The target was a DUF4258 domain-containing protein from a Candidatus Woesearchaeota archaeon.

Target sequence: MSEHIARTYVSAYRGRLYPTKAAVRELLDLGLRLEDCVRILEDGYAPRKRKKGTVERWLDRGKKTYNVVAARSCDALGEGIWLVIHVGCFTRHRLRLRRKHGEER

Starting binder sequence: MSKFLIELIKIYKDAKEVRKEIDKKMDEETRKFYKSGLTKENYAKFKRKFDKLLSARKTIEHWMDIIWQDIQEEIEKELQ

This is the structural model for those sequences.
């Protein structure tokens, strides 16, 4: 008896999501799953523009920001593979509350 | 063979390679423990590292199962 395993799909990009070898290592180091990348890609914000076929999204959680970079790998017949090429996490500083001059960032 | 299927196979092979790396690290940690004097403290340190690697290995196997399923489905499409 074989069981169907649910795919990791990013509907906003109309594609299946898979990790590169480097991203696999990064995900494992961070204790994240590919589904976390889907959430970041769909709910996150773009910190900067990227070249056509590449997306970068950041998602804030508490004091941390998670980021994902994904690229389109294959475009045959309107179906594509999106490869996660980088996954990262960094701690944000609360600089706004500690500015001496009261200026914005 | 379609480009989509070729890419899926490549992704599967890459995940398999990472699993091999995890297996090597698990072996390395086991050897380090046996050389360390076999104290309760050294066992606790070993167990923490080993359990993290084992958890990572299970995660990789899950991803490989998903990719393998996608490969099989793509092959079935091409046979129809």
């Amino acid at each position: 008896m074989s069981e169907h395993i649910a795919r990791t799909y990013v509907s906003a990009y109309r594609g299946r999501l898979y990790p590169t070898k480097a991203a696999v290592r990064e995900l494992l180091d961070l204790g994240l799953r590919l589904e976390d990348c889907v959430r970041i890609l769909e709910d996150g914000y773009a910190p900067r523009k990227r070249k056509k076929g590449t997306v970068e999204r950041w998602l804030d959680r508490g004091k941390k920001t998670y980021n994902v970079v994904a690229a389109r790998s294959c475009d045959a017949l309107g179906e594509g593979i999106w490869l996660v090429i980088h996954v990262g996490c960094f701690t944000r500083h609360r600089l706004r509350l500690r500015r001496k001059h009261g200026e914005e960032r | 063979m379609s480009k989509f299927l070729i890419e899926l196979i490549k992704i599967y092979k890459d995940a398999k390679e990472v699993r091999k790396e995890i297996d090597k690290k698990m072996d390395e940690e086991t050897r380090k423990f046996y050389k360390s004097g076999l104290t309760k403290e050294n066992y606790a340190k070993f167990k923490r590292k080993f359990d993290k690697l084992l958890s990572a290995r299970k995660t990789i196997e899950h991803w490989m199962d998903i990719i393998w399923q996608d490969i099989q489905e793509e092959i079935e499409k091409e046979l129809q």

All complexes were modeled, so both the structures and the binding outcomes are predictions rather than measurements.

The first trial changed the binder's glutamate 17 to lysine, alanine 56 to glutamate and aspartate 70 to glutamate. Predicted affinity was far lower, and the variant could not be placed reliably. Glu17 had formed a salt bridge with target Lys21, which a lysine would probably repel. Ala56 had rested against target Leu28, while Asp70 had paired with target Arg7 and Arg16 and hydrogen-bonded to Tyr18. Any of the three replacements could have been responsible.

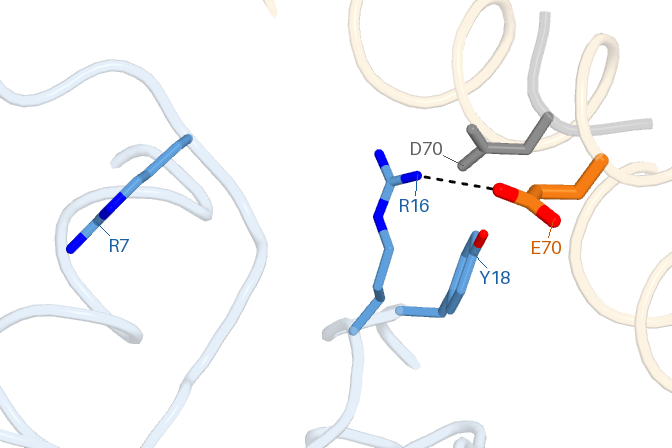
Aspartate 70 to glutamate near target Arg7, Arg16 and Tyr18, with the old side chain gray, the new one orange and target residues blue. The close-ups each come from a single predicted structure, whose polar contacts are dashed; the text goes by what most predictions agree on, which may be fewer bonds.

The second trial, also on the starting design, changed aspartate 14 to glutamate, glutamine 69 to tyrosine and glutamate 73 to aspartate. Computed binding fell sharply, again without a dependable pose. Asp14 had touched target Lys21, Gln69 had hydrogen-bonded to target His4 and the Ile5 backbone, and Glu73 had paired with target Arg7. Altered reach may have upset these contacts, even where charge was conserved.

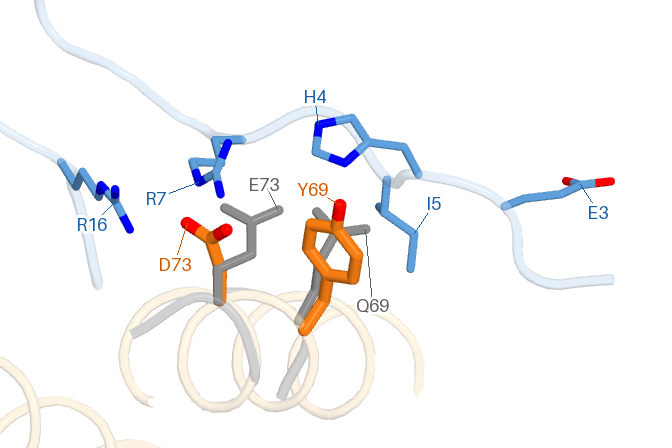
Glutamine 69 to tyrosine and glutamate 73 to aspartate, laid onto the earlier pose near target His4, Ile5 and Arg7.

The third trial changed phenylalanine 4 to lysine, glutamate 7 to leucine and alanine 56 to asparagine. The calculation favored this combination, which became the parent. On the first helix, Lys4 gave up phenylalanine's contact with target Arg16, kept Ile81 and gained a salt bridge to Glu79. Leu7 lost a hydrogen bond to target Ser73 but offered Ile81 a fully nonpolar neighbor. On the second helix, Asn56 stayed against target Leu28, while Gln69 lost its contacts. Better matching of charge and hydrophobicity was a plausible explanation, though no single replacement could be credited.

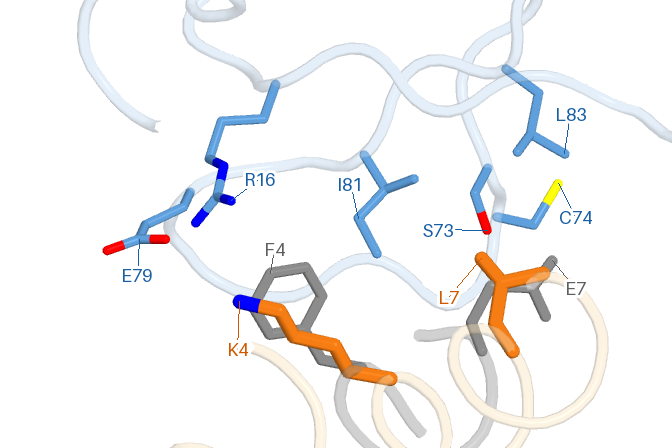
Phenylalanine 4 to lysine and glutamate 7 to leucine near target Arg16, Ser73, Glu79 and Ile81.

In the fourth trial, isoleucine 67 to threonine left predicted affinity about the same, so the parent was kept. Isoleucine had leaned on target Tyr18, which the smaller threonine only grazed. That contact apparently contributed little.

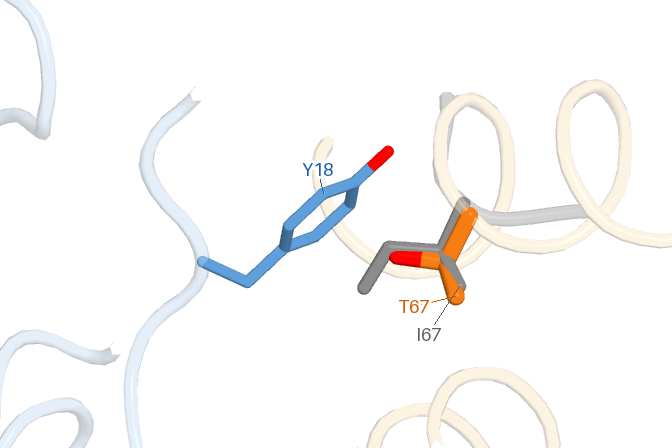
Isoleucine 67 to threonine beside target Tyr18.

The fifth trial changed lysine 52 to asparagine, isoleucine 66 to threonine and glutamate 73 to tryptophan. The predicted effect was negative. Ile66 had lain against target Met1 and His4, whereas Thr66 only brushed Ile5, Arg16 and Tyr18. Position 52 remained marginal and position 73 had no lasting contact, making the lost nonpolar packing at 66 the likeliest, though unproven, cause.

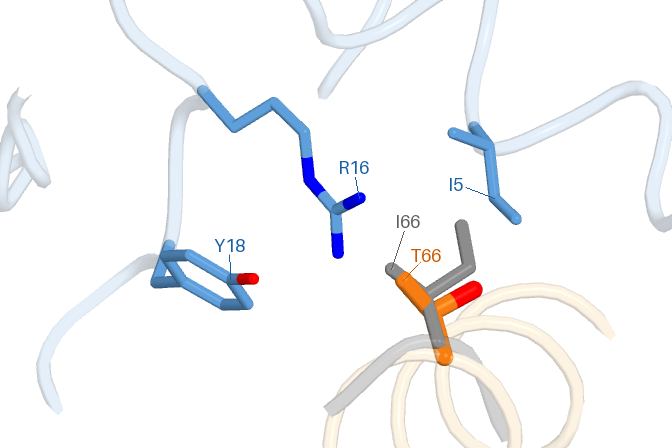
Isoleucine 66 to threonine near target Ile5, Arg16 and Tyr18, with the old binder laid onto the new pose.

The sixth trial changed leucine 7 to glutamate, asparagine 56 to alanine and threonine 59 to serine. Together they were predicted to weaken binding greatly. Both Glu7 and the unchanged Lys4 lost hold of target Ile81. Ala56 still met target Leu28, but Ser59, lacking threonine's methyl group, scarcely reached it. Thinner coverage of two hydrophobic patches probably explained the loss.

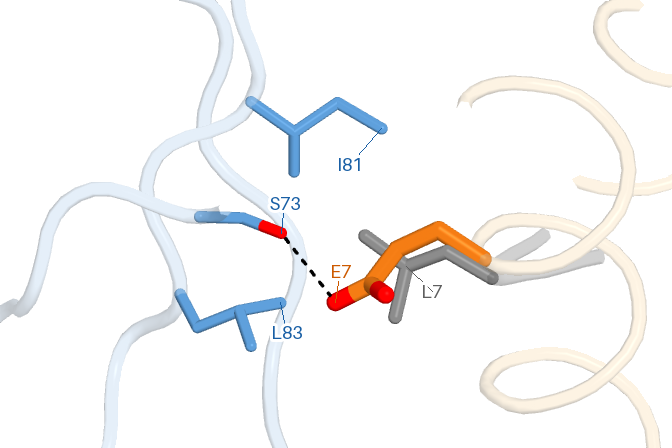
Leucine 7 to glutamate near target Ser73, Ile81 and Leu83.

The seventh trial changed lysine 4 to asparagine, asparagine 56 to aspartate and isoleucine 60 to valine. Computed binding held roughly steady. Asn4 kept target Ile81 without the Glu79 salt bridge, Asp56 stayed against target Leu28, and Val60 shifted from target Val24 to Leu28. Unless the effects canceled, the salt bridge was dispensable.

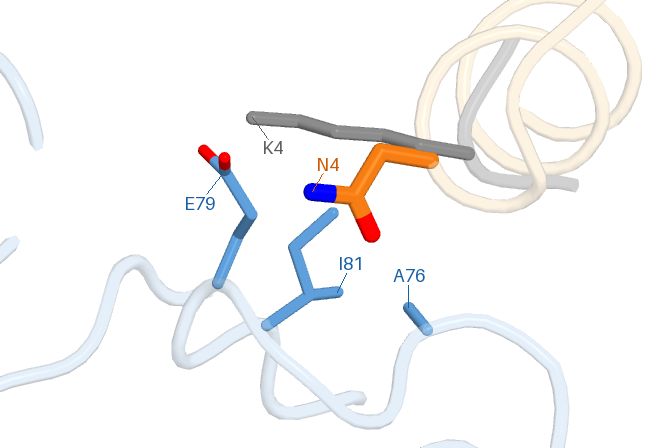
Lysine 4 to asparagine near target Ala76, Glu79 and Ile81.

The eighth trial changed aspartate 70 to tryptophan. This was strongly disfavored by the calculation, and no trustworthy pose emerged. The parent's Asp70 had made a salt bridge to target Arg16 and a hydrogen bond to Tyr18. A bulky, uncharged ring could not reproduce that arrangement, suggesting that the small carboxylate anchored the second helix.

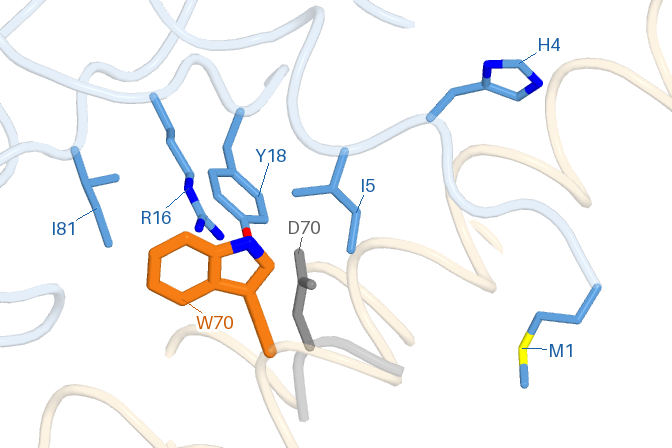
Aspartate 70 to tryptophan near target His4, Arg16 and Tyr18.

With glutamate 17 to aspartate in the ninth trial, predicted affinity was essentially unchanged. The shorter side chain lost some packing against target Lys21 but preserved the salt bridge, so charge seemed to matter more than length.

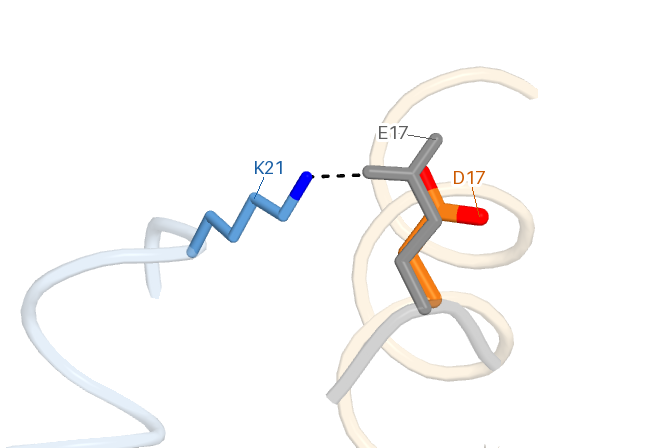
Glutamate 17 to aspartate beside target Lys21.

The tenth trial changed valine 18 to glutamine, glutamate 21 to tyrosine and glutamine 69 to leucine. Computed binding went down steeply. The binder's Tyr21 made no stable contact where glutamate had paired with target Arg25, and Gln18 put a polar group against target Val24. Binder Glu17 also lost packing against target Lys21. Leu69 gained contact with target His4, which apparently did not compensate.

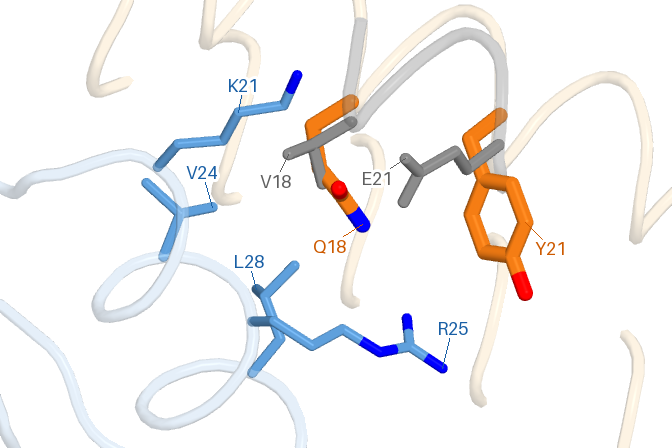
Valine 18 to glutamine and glutamate 21 to tyrosine near target Lys21, Val24 and Arg25.

In the eleventh trial, isoleucine 11 to methionine was predicted to weaken binding. Isoleucine had touched both target Tyr18 and Leu83, while methionine held only Tyr18. The flexible, unbranched chain probably fitted this hydrophobic site less snugly.

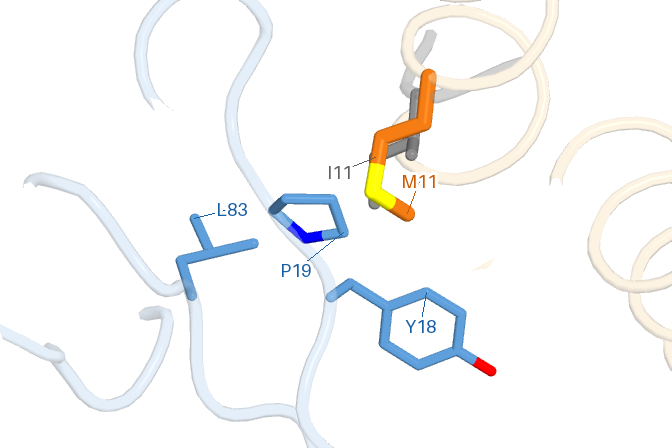
Isoleucine 11 to methionine near target Tyr18 and Leu83.

The twelfth trial changed valine 18 to threonine, threonine 59 to serine and glutamate 73 to serine. Predicted affinity was lower. Thr18 loosened valine's contact with target Val24, Ser59 again fell short of target Leu28, and position 73 stayed unengaged. Binder Glu21 gained a salt bridge to target Lys21, but the lost nonpolar contact seemed to count for more.

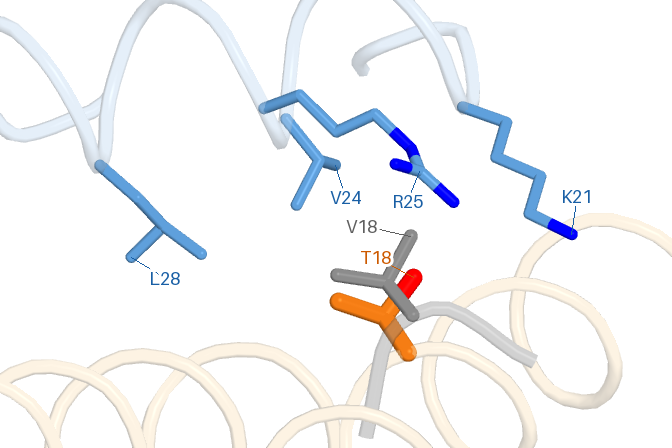
Valine 18 to threonine near target Lys21, Val24 and Leu28.

The thirteenth trial changed asparagine 56 to valine, and the predicted effect was strongly negative. Both residues sat against target Leu28, so the contacts did not explain it. Valine's branching near the backbone may have suited this helical position poorly, since the similarly shaped aspartate had been tolerated in place of asparagine.

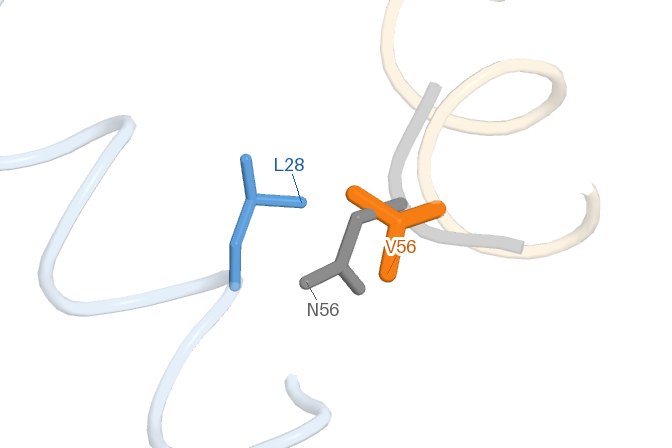
Asparagine 56 to valine beside target Leu28.

In the fourteenth trial, lysine 52 to tryptophan made little difference to computed binding. Lysine had skimmed target Leu28 and Asp29, whereas tryptophan settled against Asp29, and binder Gln69 regained its hydrogen bond to target His4. Added contact at this edge evidently brought little.

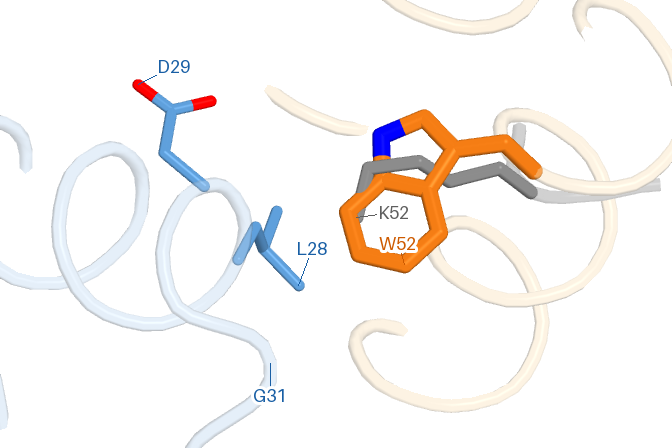
Lysine 52 to tryptophan near target Leu28, Asp29 and Gly31.

The fifteenth trial changed lysine 3 to glycine, lysine 4 to alanine and lysine 52 to arginine. The predicted effect was neutral. Previously unengaged position 3 now grazed target Cys74, and Arg52 hydrogen-bonded to the backbone of target Asp29. Ala4 lost the salt bridge to target Glu79 and most contact with Ile81, again suggesting that Lys4 was not essential.

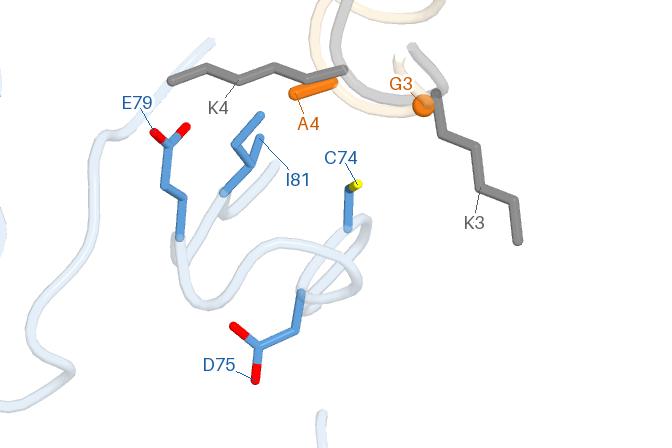
Lysine 4 to alanine and lysine 3 to glycine near target Cys74, Glu79 and Ile81.

The sixteenth trial changed isoleucine 11 to tyrosine. Predicted affinity was much lower. Tyrosine still reached target Tyr18 and Leu83, but binder Leu7 came away from target Ile81. The ring may have displaced the helix. Taken with methionine, this suggested that the site needed isoleucine's compact shape.

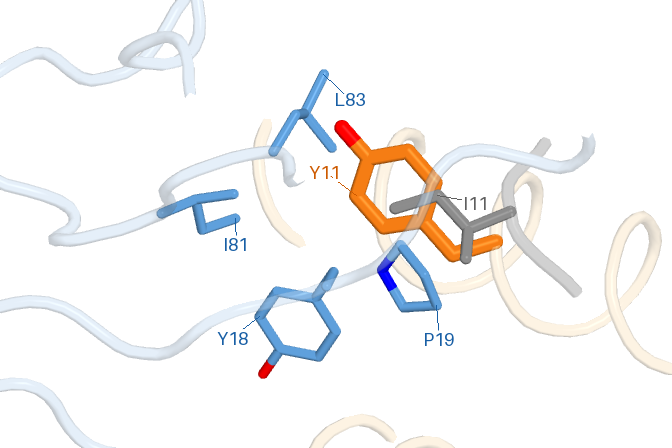
Isoleucine 11 to tyrosine near target Tyr18, Ile81 and Leu83.

The seventeenth trial changed leucine 8 to tryptophan, isoleucine 22 to threonine and glutamate 73 to phenylalanine. The calculation disfavored the set. Trp8 added target Ile81 to leucine's contact with Tyr18, Thr22 lost a faint touch on target Leu28, and position 73 remained unengaged. With further contacts gained elsewhere, the interface offered no clear explanation.

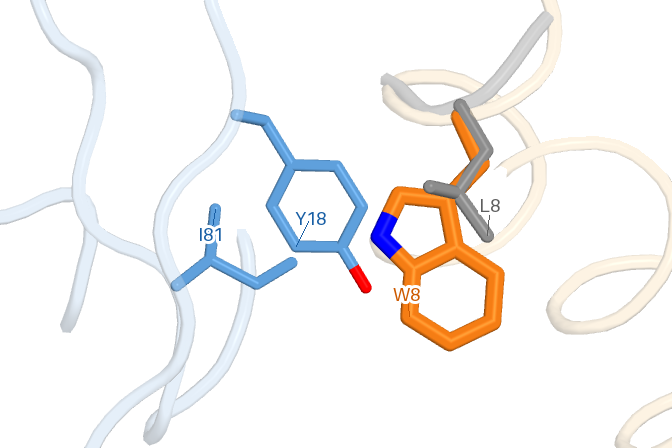
Leucine 8 to tryptophan near target Tyr18 and Ile81.

In the eighteenth trial, tryptophan 63 to leucine was predicted to strengthen binding, and the variant became the parent. Tryptophan had spread across target Val24, Leu27, Leu28 and Arg33, while leucine nestled against Pro19 and Val24. Binder His62 now reached target Arg33, and binder Val18 reached target Lys21. Removing bulk probably let both helices seat better.

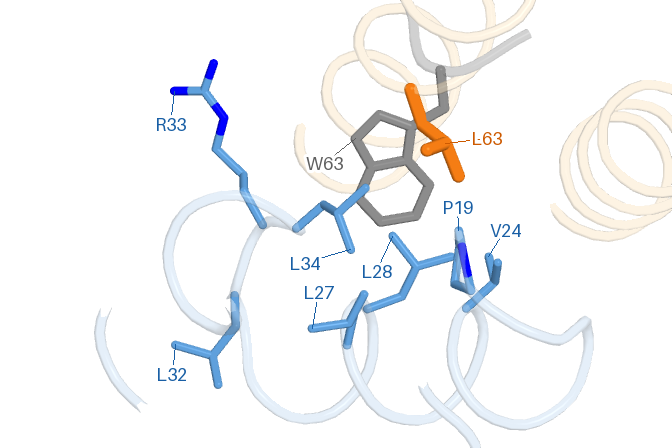
Tryptophan 63 to leucine near target Pro19, Val24, Leu27, Leu28 and Arg33.

The nineteenth trial changed alanine 15 to tyrosine, glutamate 17 to aspartate and leucine 54 to valine. Computed binding stayed about level with the new parent. Unlike alanine, Tyr15 touched target Pro19 and Val24 and hydrogen-bonded to the Pro19 backbone. Asp17 formed a salt bridge with target Lys21, and position 54 stayed off the interface. However, binder Leu63 lost target Pro19, and binder His62 lost target Arg33 and Glu35, so gains and losses may have canceled.

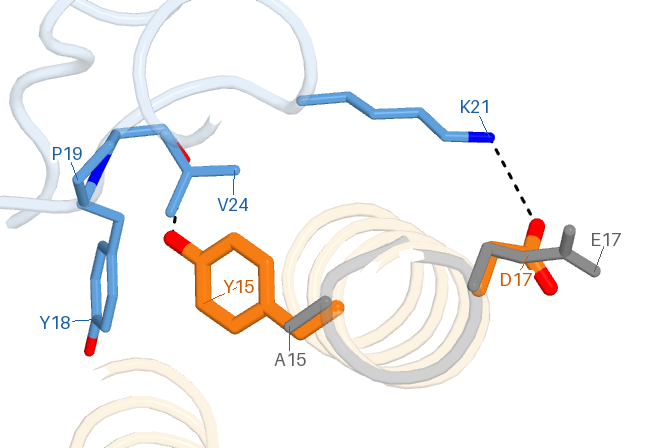
Alanine 15 to tyrosine and glutamate 17 to aspartate near target Pro19, Lys21 and Val24.

The best design came from the eighteenth trial and carried Lys4, Leu7, Asn56 and Leu63. Its interface was modeled with confidence, and its predicted affinity was far higher than the starting design's.

Final binder sequence: MSKKLILLIKIYKDAKEVRKEIDKKMDEETRKFYKSGLTKENYAKFKRKFDKLLSNRKTIEHLMDIIWQDIQEEIEKELQ

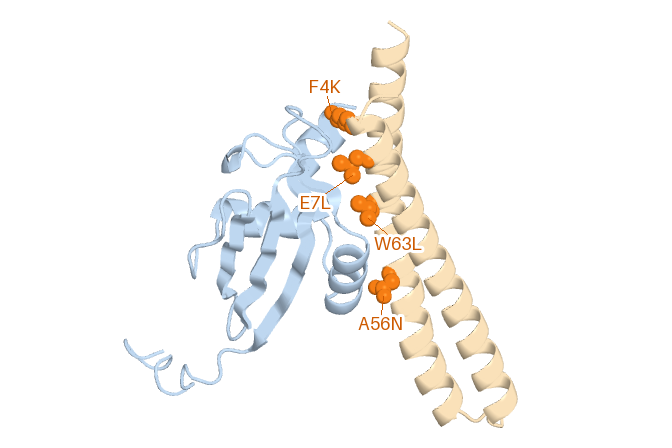
The final complex, with the target pale blue, the binder pale orange and side chains that differed from the start as orange spheres.

Overall, the predictions favored modestly sized nonpolar side chains on the target's hydrophobic surface: binder Leu7 against Ile81, Leu8 and Ile11 against Tyr18, Val18 against Val24, and Leu63 against Pro19 and Val24. Binder Asn56 and Thr59 covered target Leu28, and Ile66 met target His4. Around these, the calculations favored keeping acids opposite the target's basic residues, most clearly Asp70 at Arg16 and Tyr18, and more tentatively Glu21 at Arg25 and either acid at position 17 by Lys21. Binder His62 added hydrogen bonds to target Arg33 and Glu35, while positions 4, 52 and 67 tolerated change.

The predictions argued against large rings at binder positions 11, 63 and 70, methionine at 11 and valine at 56. Combined replacements also cautioned against polar residues at 7, 18 and 66 and serine at 59. Throughout, computed binding seemed to depend more on side chains fitting their sites than on how much of the target they touched.